# Shaping a minibinder for a GNAT family acetyltransferase

The target is an acetyltransferase (GNAT) family protein from Bacteria candidate phyla.

Target sequence: MSGSGKPTLIRAKGKEHTGRIIALINDIWPEHYTPIIGEAQVKYMLETYQSEAQITKEIQDGVEYYILSVNGSDAGYLALDNKKEAMYLSKLYVVNRLRNKGYGKFMNEFAEKRAAELGLTRIFLNVHKNNKNSIKAYEKMGYMKVREVIKEIGGGFIMDDYIMEKFI

Starting minibinder sequence: QKIFNIEVKDAEEAKKAVKKLIPNESDAKEIYRVLKEMMESPFKATSRFRTPTGRRFKLTVGPKGDKGEITIEVL

The predicted pose of the binder on its target:
Amino acid sequence: MSGSGKPTLIRAKGKEHTGRIIALINDIWPEHYTPIIGEAQVKYMLETYQSEAQITKEIQDGVEYYILSVNGSDAGYLALDNKKEAMYLSKLYVVNRLRNKGYGKFMNEFAEKRAAELGLTRIFLNVHKNNKNSIKAYEKMGYMKVREVIKEIGGGFIMDDYIMEKFI
Amino acid sequence: QKIFNIEVKDAEEAKKAVKKLIPNESDAKEIYRVLKEMMESPFKATSRFRTPTGRRFKLTVGPKGDKGEITIEVL
Repeated sequence: MSGSGKPTLIRAKGKEHTGRIIALINDIWPEHYTPIIGEAQVKYMLETYQSEAQITKEIQDGVEYYILSVNGSDAGYLALDNKKEAMYLSKLYVVNRLRNKGYGKFMNEFAEKRAAELGLTRIFLNVHKNNKNSIKAYEKMGYMKVREVIKEIGGGFIMDDYIMEKFI
Repeated sequence: QKIFNIEVKDAEEAKKAVKKLIPNESDAKEIYRVLKEMMESPFKATSRFRTPTGRRFKLTVGPKGDKGEITIEVL
């Protein structure tokens, strides 16, 4: 359901793009994840796995990052990691004010097309078990829960996720 | 309820160990697929899943860099 404007995806290639992704992370993560994992864990994640250094390393290692642009404004980001046996949908986020307008679906359709271009037949992702809205959205896009996983991520924190997957 | 503890240095040893310990070929293949994914992660993790035969398993894998202390539990 489109309500705002034509979306595009910009492949992140350098420091300027990484800076825009970090701004999006800092806008989205506290609002989205604090109710799910708490303020202390959000701070830990922003300093570790969602830091500029980490994102830069991931891009250097071949993870494909994209910025969602809507009417010339940064509206979200997408990260795709080719695991050779499947595509890992590492990140898919839309800024709060633009959620539920079809942009998440747009990015997922791009992810499916990209996976097919690379000869992959499956996409999988992690989603926190208490992230109920995201789980529902992925189910509508044809993903199914296939596993539960608890990861010890350091700092005394865990991530308690479902693995969801879709065959394409 | 059965619990297997194995120590393996890499994914190939893990594959052989799973094939030896898990009689059903379909279960063994799915357990290995999940296990390989977990072994590539830097995190200690516990995963629970159901195979196509309907049997349920719990896998625990230590952090990347440890020679794989792995637990396979039939649930």

All structures and binding outcomes here are computer predictions, not laboratory measurements.

## The binder's first helix and loops

What happens with A14L, which puts a larger hydrophobic side chain in the binder's first helix? Predicted binding is unchanged. Neither alanine nor leucine keeps up any contact with the target from this position, so the added carbons have nothing across the interface to rest against. The parent sequence, meaning the best design so far, is still the starting one.

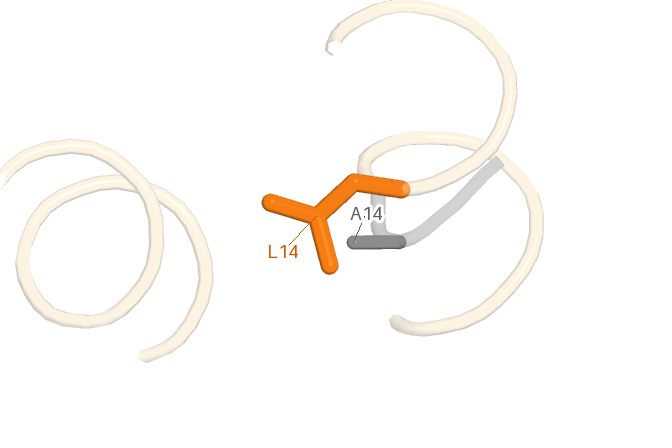
The binder's A14L swap, with the old side chain in gray and the new one in orange; target residues, blue in these close-ups, are too distant to appear here. Throughout, dashed lines are the polar contacts of just the one model drawn; the text follows the consensus of the predictions, so the two can differ.

Does a negative charge in a binder loop, introduced by N24D, make a difference? The modelled interaction stays about the same. Aspartate has nearly the shape of asparagine, so the swap mainly alters charge, and neither residue engages the target in a lasting way. The parent sequence keeps N24.

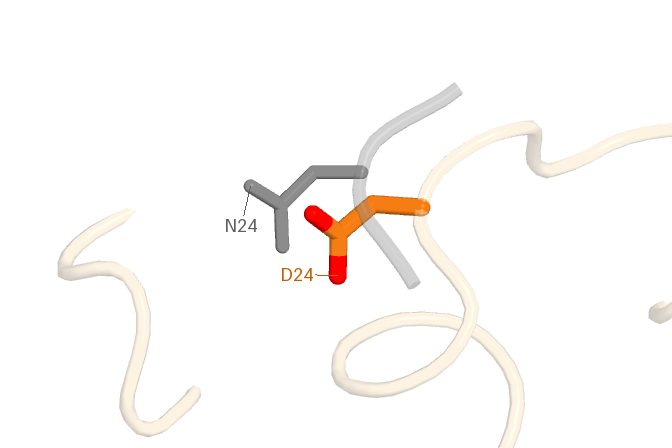
The binder's N24D swap, with no target residue near enough to draw.

What about F43H, which exchanges one aromatic ring for another at a different loop position? This variant is predicted to bind more weakly. The binder's F43 lies against the target's Y49, K151, E152 and I153, whereas histidine keeps E152 and I153 but lets go of Y49 and K151.

Although some of these target residues are charged, the carbon stems of lysine and glutamate can join tyrosine and isoleucine to form a greasy surface. A smaller, more polar ring probably covers that surface less well, and F43 stays.

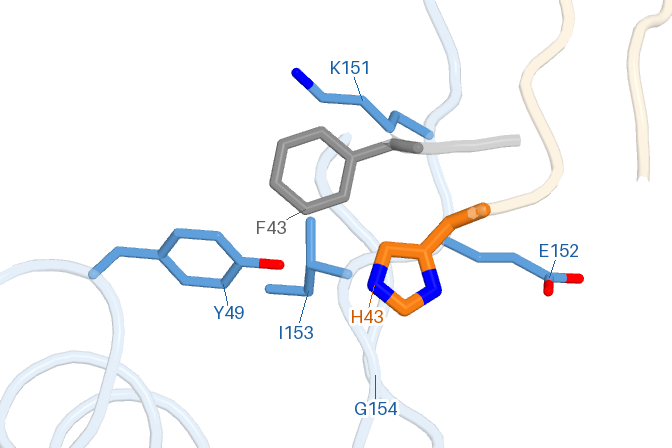
The binder's F43H swap beside target residues Y49, K151, E152, I153 and G154.

## The third strand and the loop before the second

How does the design respond to T60V, in the binder's third strand? Predicted binding is improved, and this variant becomes the parent sequence. The contacts do not explain why, since neither threonine nor valine sits steadily against the target. Valine replaces a hydroxyl with a methyl group and keeps the branched shape that suits a strand, so it may help the binder's own fold, but that is only an inference.

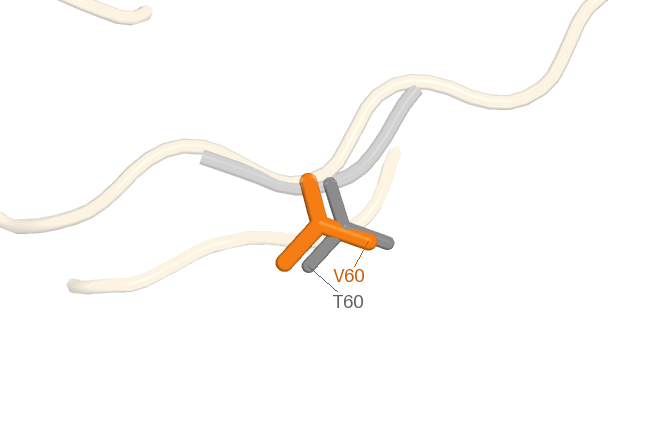
The binder's T60V swap, with no target residue within drawing range.

With V60 in place, does it matter which positive residue precedes the second strand, as in K44R? Predicted binding is essentially unchanged. The binder's K44 rests against the target's E152, and their backbones share a hydrogen bond. Arginine preserves all this and adds a salt bridge to E152, while the neighboring F43 also picks up contact with that glutamate.

A salt bridge at a protein surface often gains little, because the charges must shed water to pair up, and that may be the case here. K44 is retained.

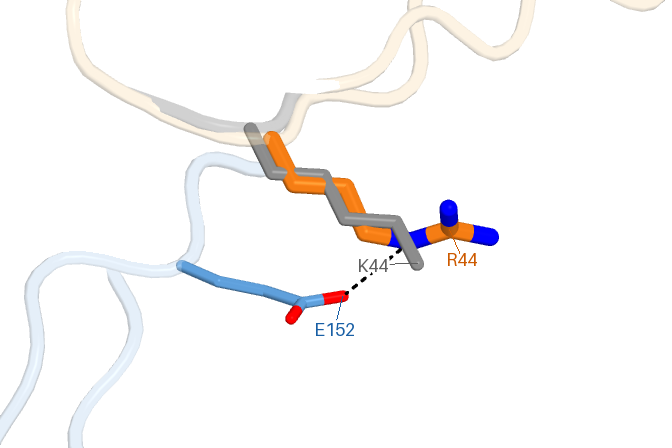
The binder's K44R swap next to the target's E152.

## The second helix and second strand

What follows when E37R reverses a charge on the binder's second helix? The modelled interaction gets weaker. In the parent sequence, E37 forms salt bridges with the target's R122 and R147. Arginine gives these up, leans on the target's F124 and brings its positive charge close to the target's K83. The bridge between the binder's K36 and the target's E85 disappears too.

The likely lesson is that another positive charge sits poorly in this basic patch, although the variant cannot separate repulsion from lost attraction. The swap is dropped.

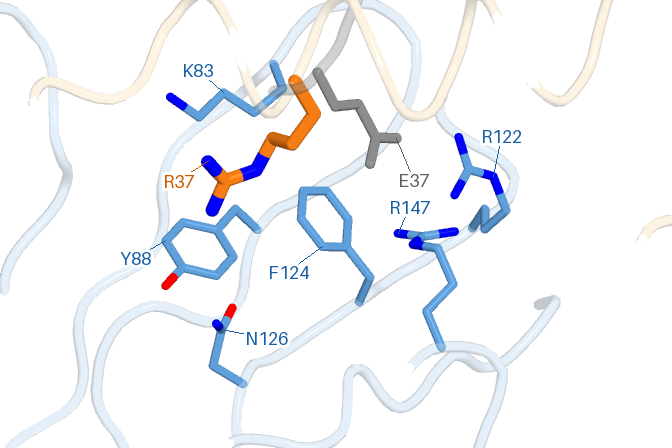
The binder's E37R swap among target residues K83, Y88, R122, F124, N126 and R147.

And if T46Y places a large aromatic side chain on the second strand? Predicted binding is sharply reduced. The binder's T46 makes a backbone hydrogen bond with the target's I150, part of the pairing between a binder strand and a target strand. Tyrosine keeps that bond, presses against the target's I150 and E152, and hydrogen bonds to E152. The binder's F43 also gains contact with E152, and its S47 bonds to the backbone of the target's E148.

These additions look favorable and do not account for the result. The ring may carry a cost in fit that the contacts do not reveal. T46 remains.

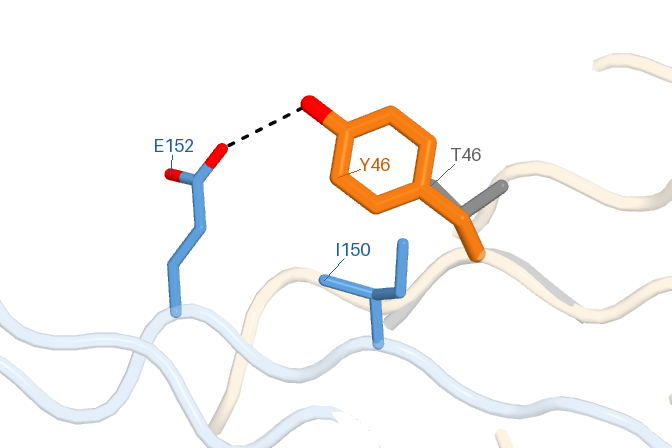
The binder's T46Y swap with target residues I150 and E152.

## The loop facing the target's Y49

Can a compact, branched hydrophobic residue stand in for the loop's ring, as in F43V? The variant is predicted to bind more weakly. In the current parent sequence, F43 touches the target's Y49, K151 and I153, while valine meets K151 and E152. The binder's A45 also loses its contact with K151.

Elsewhere, the binder's K44 gains a salt bridge to the target's E152, and its S47 a hydrogen bond to the backbone of the target's E148, but these do not make up the difference. Valine seems too short to span the patch, and it is not kept.

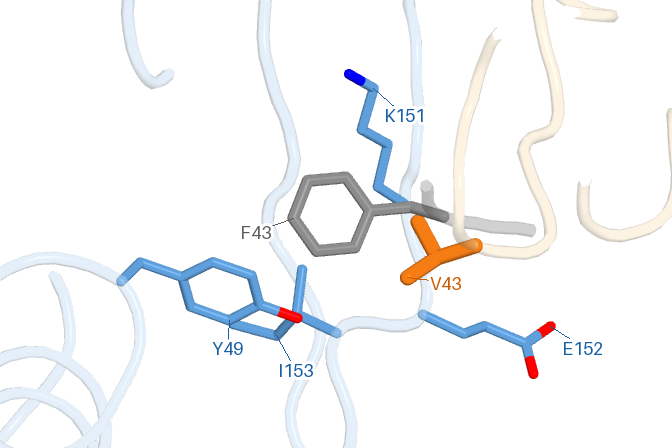
The binder's F43V swap near target residues Y49, K151, E152 and I153.

How does the longer leucine of F43L fare in the same place? Predicted binding is reduced here as well. Where phenylalanine reaches the target's Y49, K151 and I153, leucine holds only I153. Hydrophobic character alone therefore appears insufficient, and the breadth of a flat ring may be what lets F43 reach Y49. The parent sequence stays as it is.

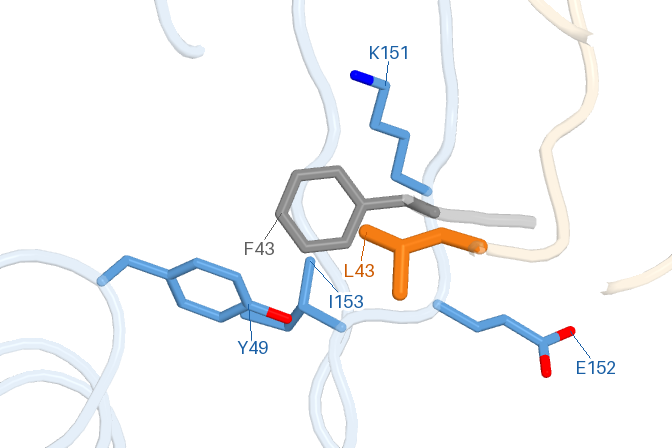
The binder's F43L swap with the target's Y49, K151, E152 and I153.

## Along the helix and the paired strands

What does R33Y do, taking a positive charge off the second helix? It leaves predicted binding about where it was. The binder's R33 sits near the like charges of the target's R122 and R147. Tyrosine removes that proximity, settles against the target's E85 and R122, and hydrogen bonds to its E165.

Meanwhile, the binder's E37 gains contact with the target's F124 but loses its bridge to R122, and the binder's F43 adds contact with the target's E152. Gains and losses may roughly cancel, and the swap is not carried forward.

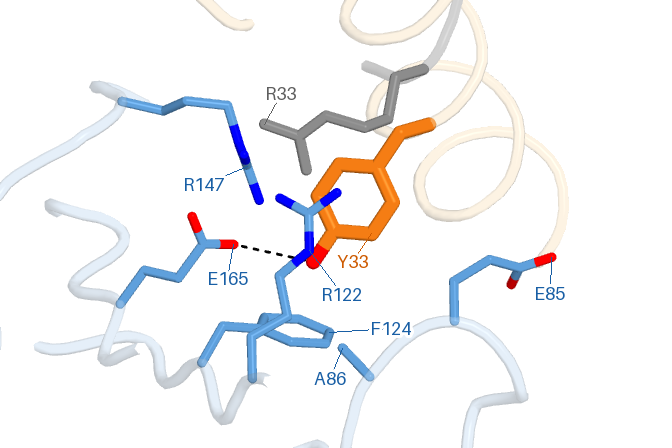
The binder's R33Y swap among target residues E85, A86, R122, F124, R147 and E165.

What comes of T46V, which keeps threonine's size and branching on the second strand but removes its hydroxyl? The modelled interaction weakens. The backbone hydrogen bond to the target's I150 is present before and after, so the contacts offer no explanation. With both tyrosine and valine falling short, a reasonable inference is that this position favors threonine's combination of small size and polarity. The parent sequence keeps T46.

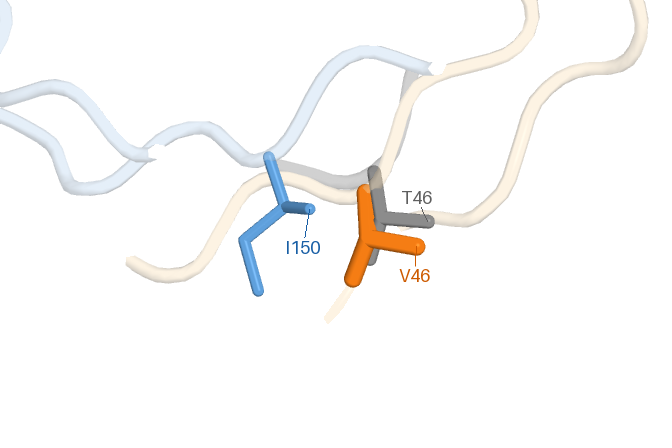
The binder's T46V swap opposite the target's I150.

Back on the helix, what is the effect of the broad indole ring brought by R33W? Predicted binding shows no clear change. In place of an arginine near the target's R122 and R147, tryptophan spreads over the target's K83, E85, A86, R122 and F124. The binder's E40 forms a salt bridge with K83, and its E37 and F43 gain contact with F124 and E152, respectively.

However, E37 no longer bridges to R122 or R147. The new contacts may simply substitute for the old, which suggests that those bridges are not indispensable. R33 stays.

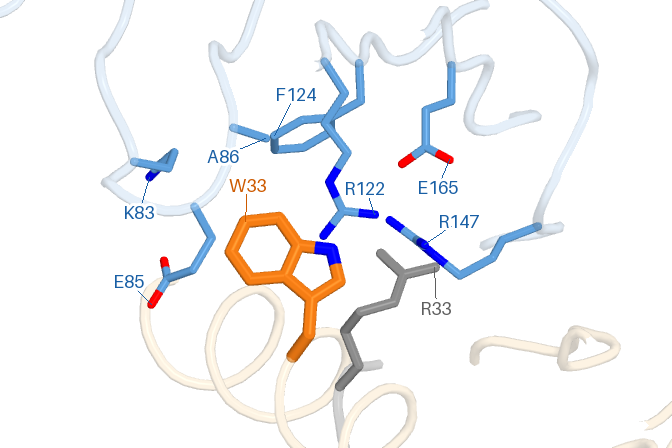
The binder's R33W swap surrounded by target residues K83, E85, A86, R122, F124, R147 and E165.

What if A45E puts a longer, acidic side chain on the second strand? This variant is predicted to bind more tightly. Alanine touches only the target's K151, while glutamate lies along V149 as well. The binder's S47 now rests against the target's R147 and hydrogen bonds to it, the binder's R33 is no longer close to that arginine, and its F43 gains contact with the target's E152.

A negative charge plausibly suits the neighborhood of K151, but no salt bridge appears between them. The benefit may instead come from the longer side chain's packing and the adjustments around it. E45 joins V60 in the parent sequence.

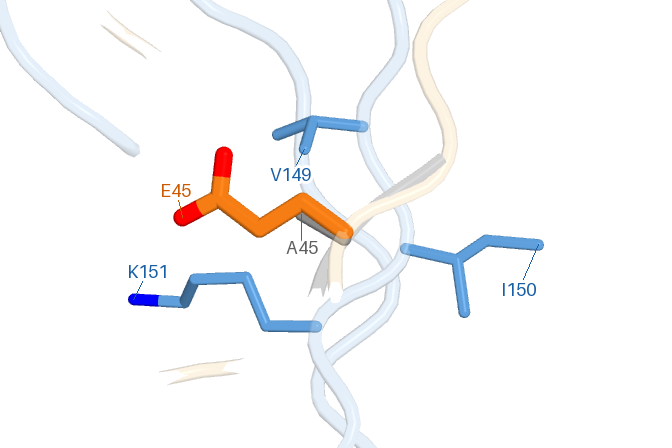
The binder's A45E swap alongside target residues V149, I150 and K151.

Does T46Y behave differently now that E45 is next door? Predicted binding is again reduced, though less steeply than before. Tyrosine retains threonine's backbone hydrogen bond to the target's I150, adds packing against I150 and E152, and hydrogen bonds to E152. In either background, then, extra contacts accompany a poorer prediction, and T46 is kept.

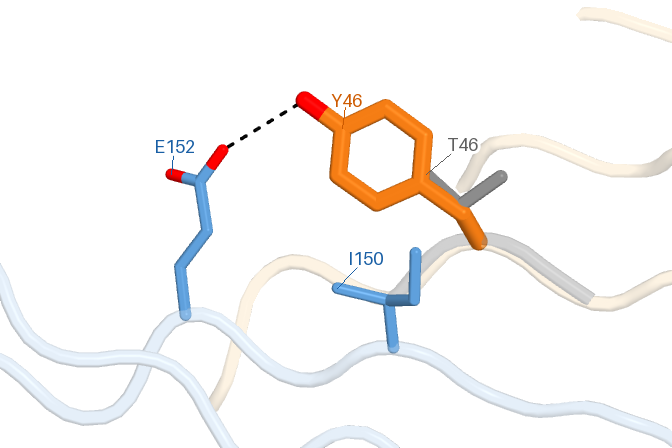
The T46Y swap in the binder carrying E45, with target residues I150 and E152.

## The loop beside the paired strands

How does the loop take a small, negatively charged residue, as in F43D? The modelled interaction gets much weaker. Phenylalanine here lies against the target's Y49, K151, E152 and I153. Aspartate packs only against I153 and meets Y49 through a hydrogen bond, while the binder's K44 gains a salt bridge to E152.

Polar contacts appear to be a poor replacement for the ring's packing, and a carboxylate is probably costly to draw out of water onto this surface. F43 is retained.

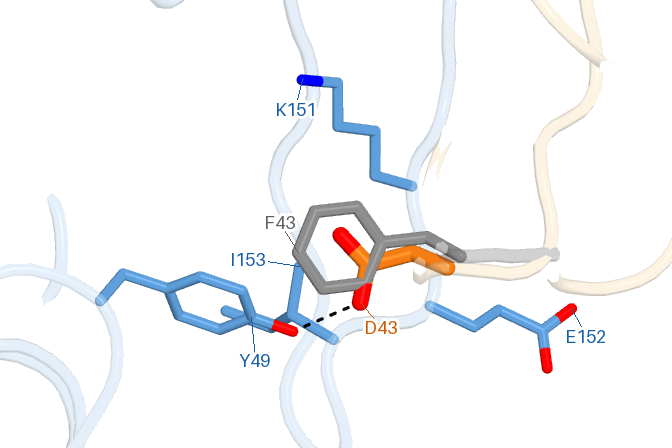
The binder's F43D swap facing target residues Y49, K151, E152 and I153.

## The whole interface

The best design overall carries A45E/T60V and is predicted to bind far more tightly than the starting minibinder.

Final sequence: QKIFNIEVKDAEEAKKAVKKLIPNESDAKEIYRVLKEMMESPFKETSRFRTPTGRRFKLVVGPKGDKGEITIEVL

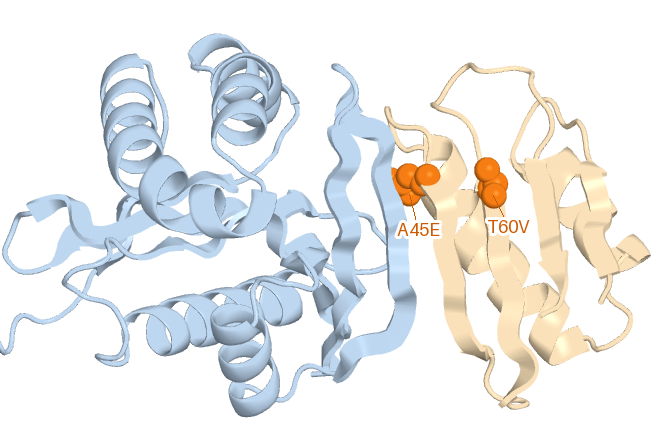
The final complex, with the target in pale blue, the binder in pale orange and the side chains changed by A45E/T60V as orange spheres.

So what does this target want from a binder? The predictions favor one that pairs with the target strand running through E148, I150 and E152, using the backbones of binder residues R48, T46 and K44. Along that stretch they favor glutamate at binder position 45, against the target's V149 and K151, and threonine at 46. At 43 they favor a broad, nonpolar ring: histidine, valine, leucine and aspartate all lose phenylalanine's packing against the target's Y49, and all reduce predicted binding.

Beside the paired strands, the binder's V34, S47 and F49 gather around the target's R147. An acidic residue at binder position 37 complements the target's R122 and R147, and the binder's K36 pairs with the target's E85. Binder position 33 accepts arginine, tyrosine or tryptophan, and 44 accepts lysine or arginine. Away from the interface, valine is favored over threonine at 60.

The predictions argue against arginine at binder position 37, tyrosine or valine at 46, and smaller or more polar residues at 43, above all aspartate.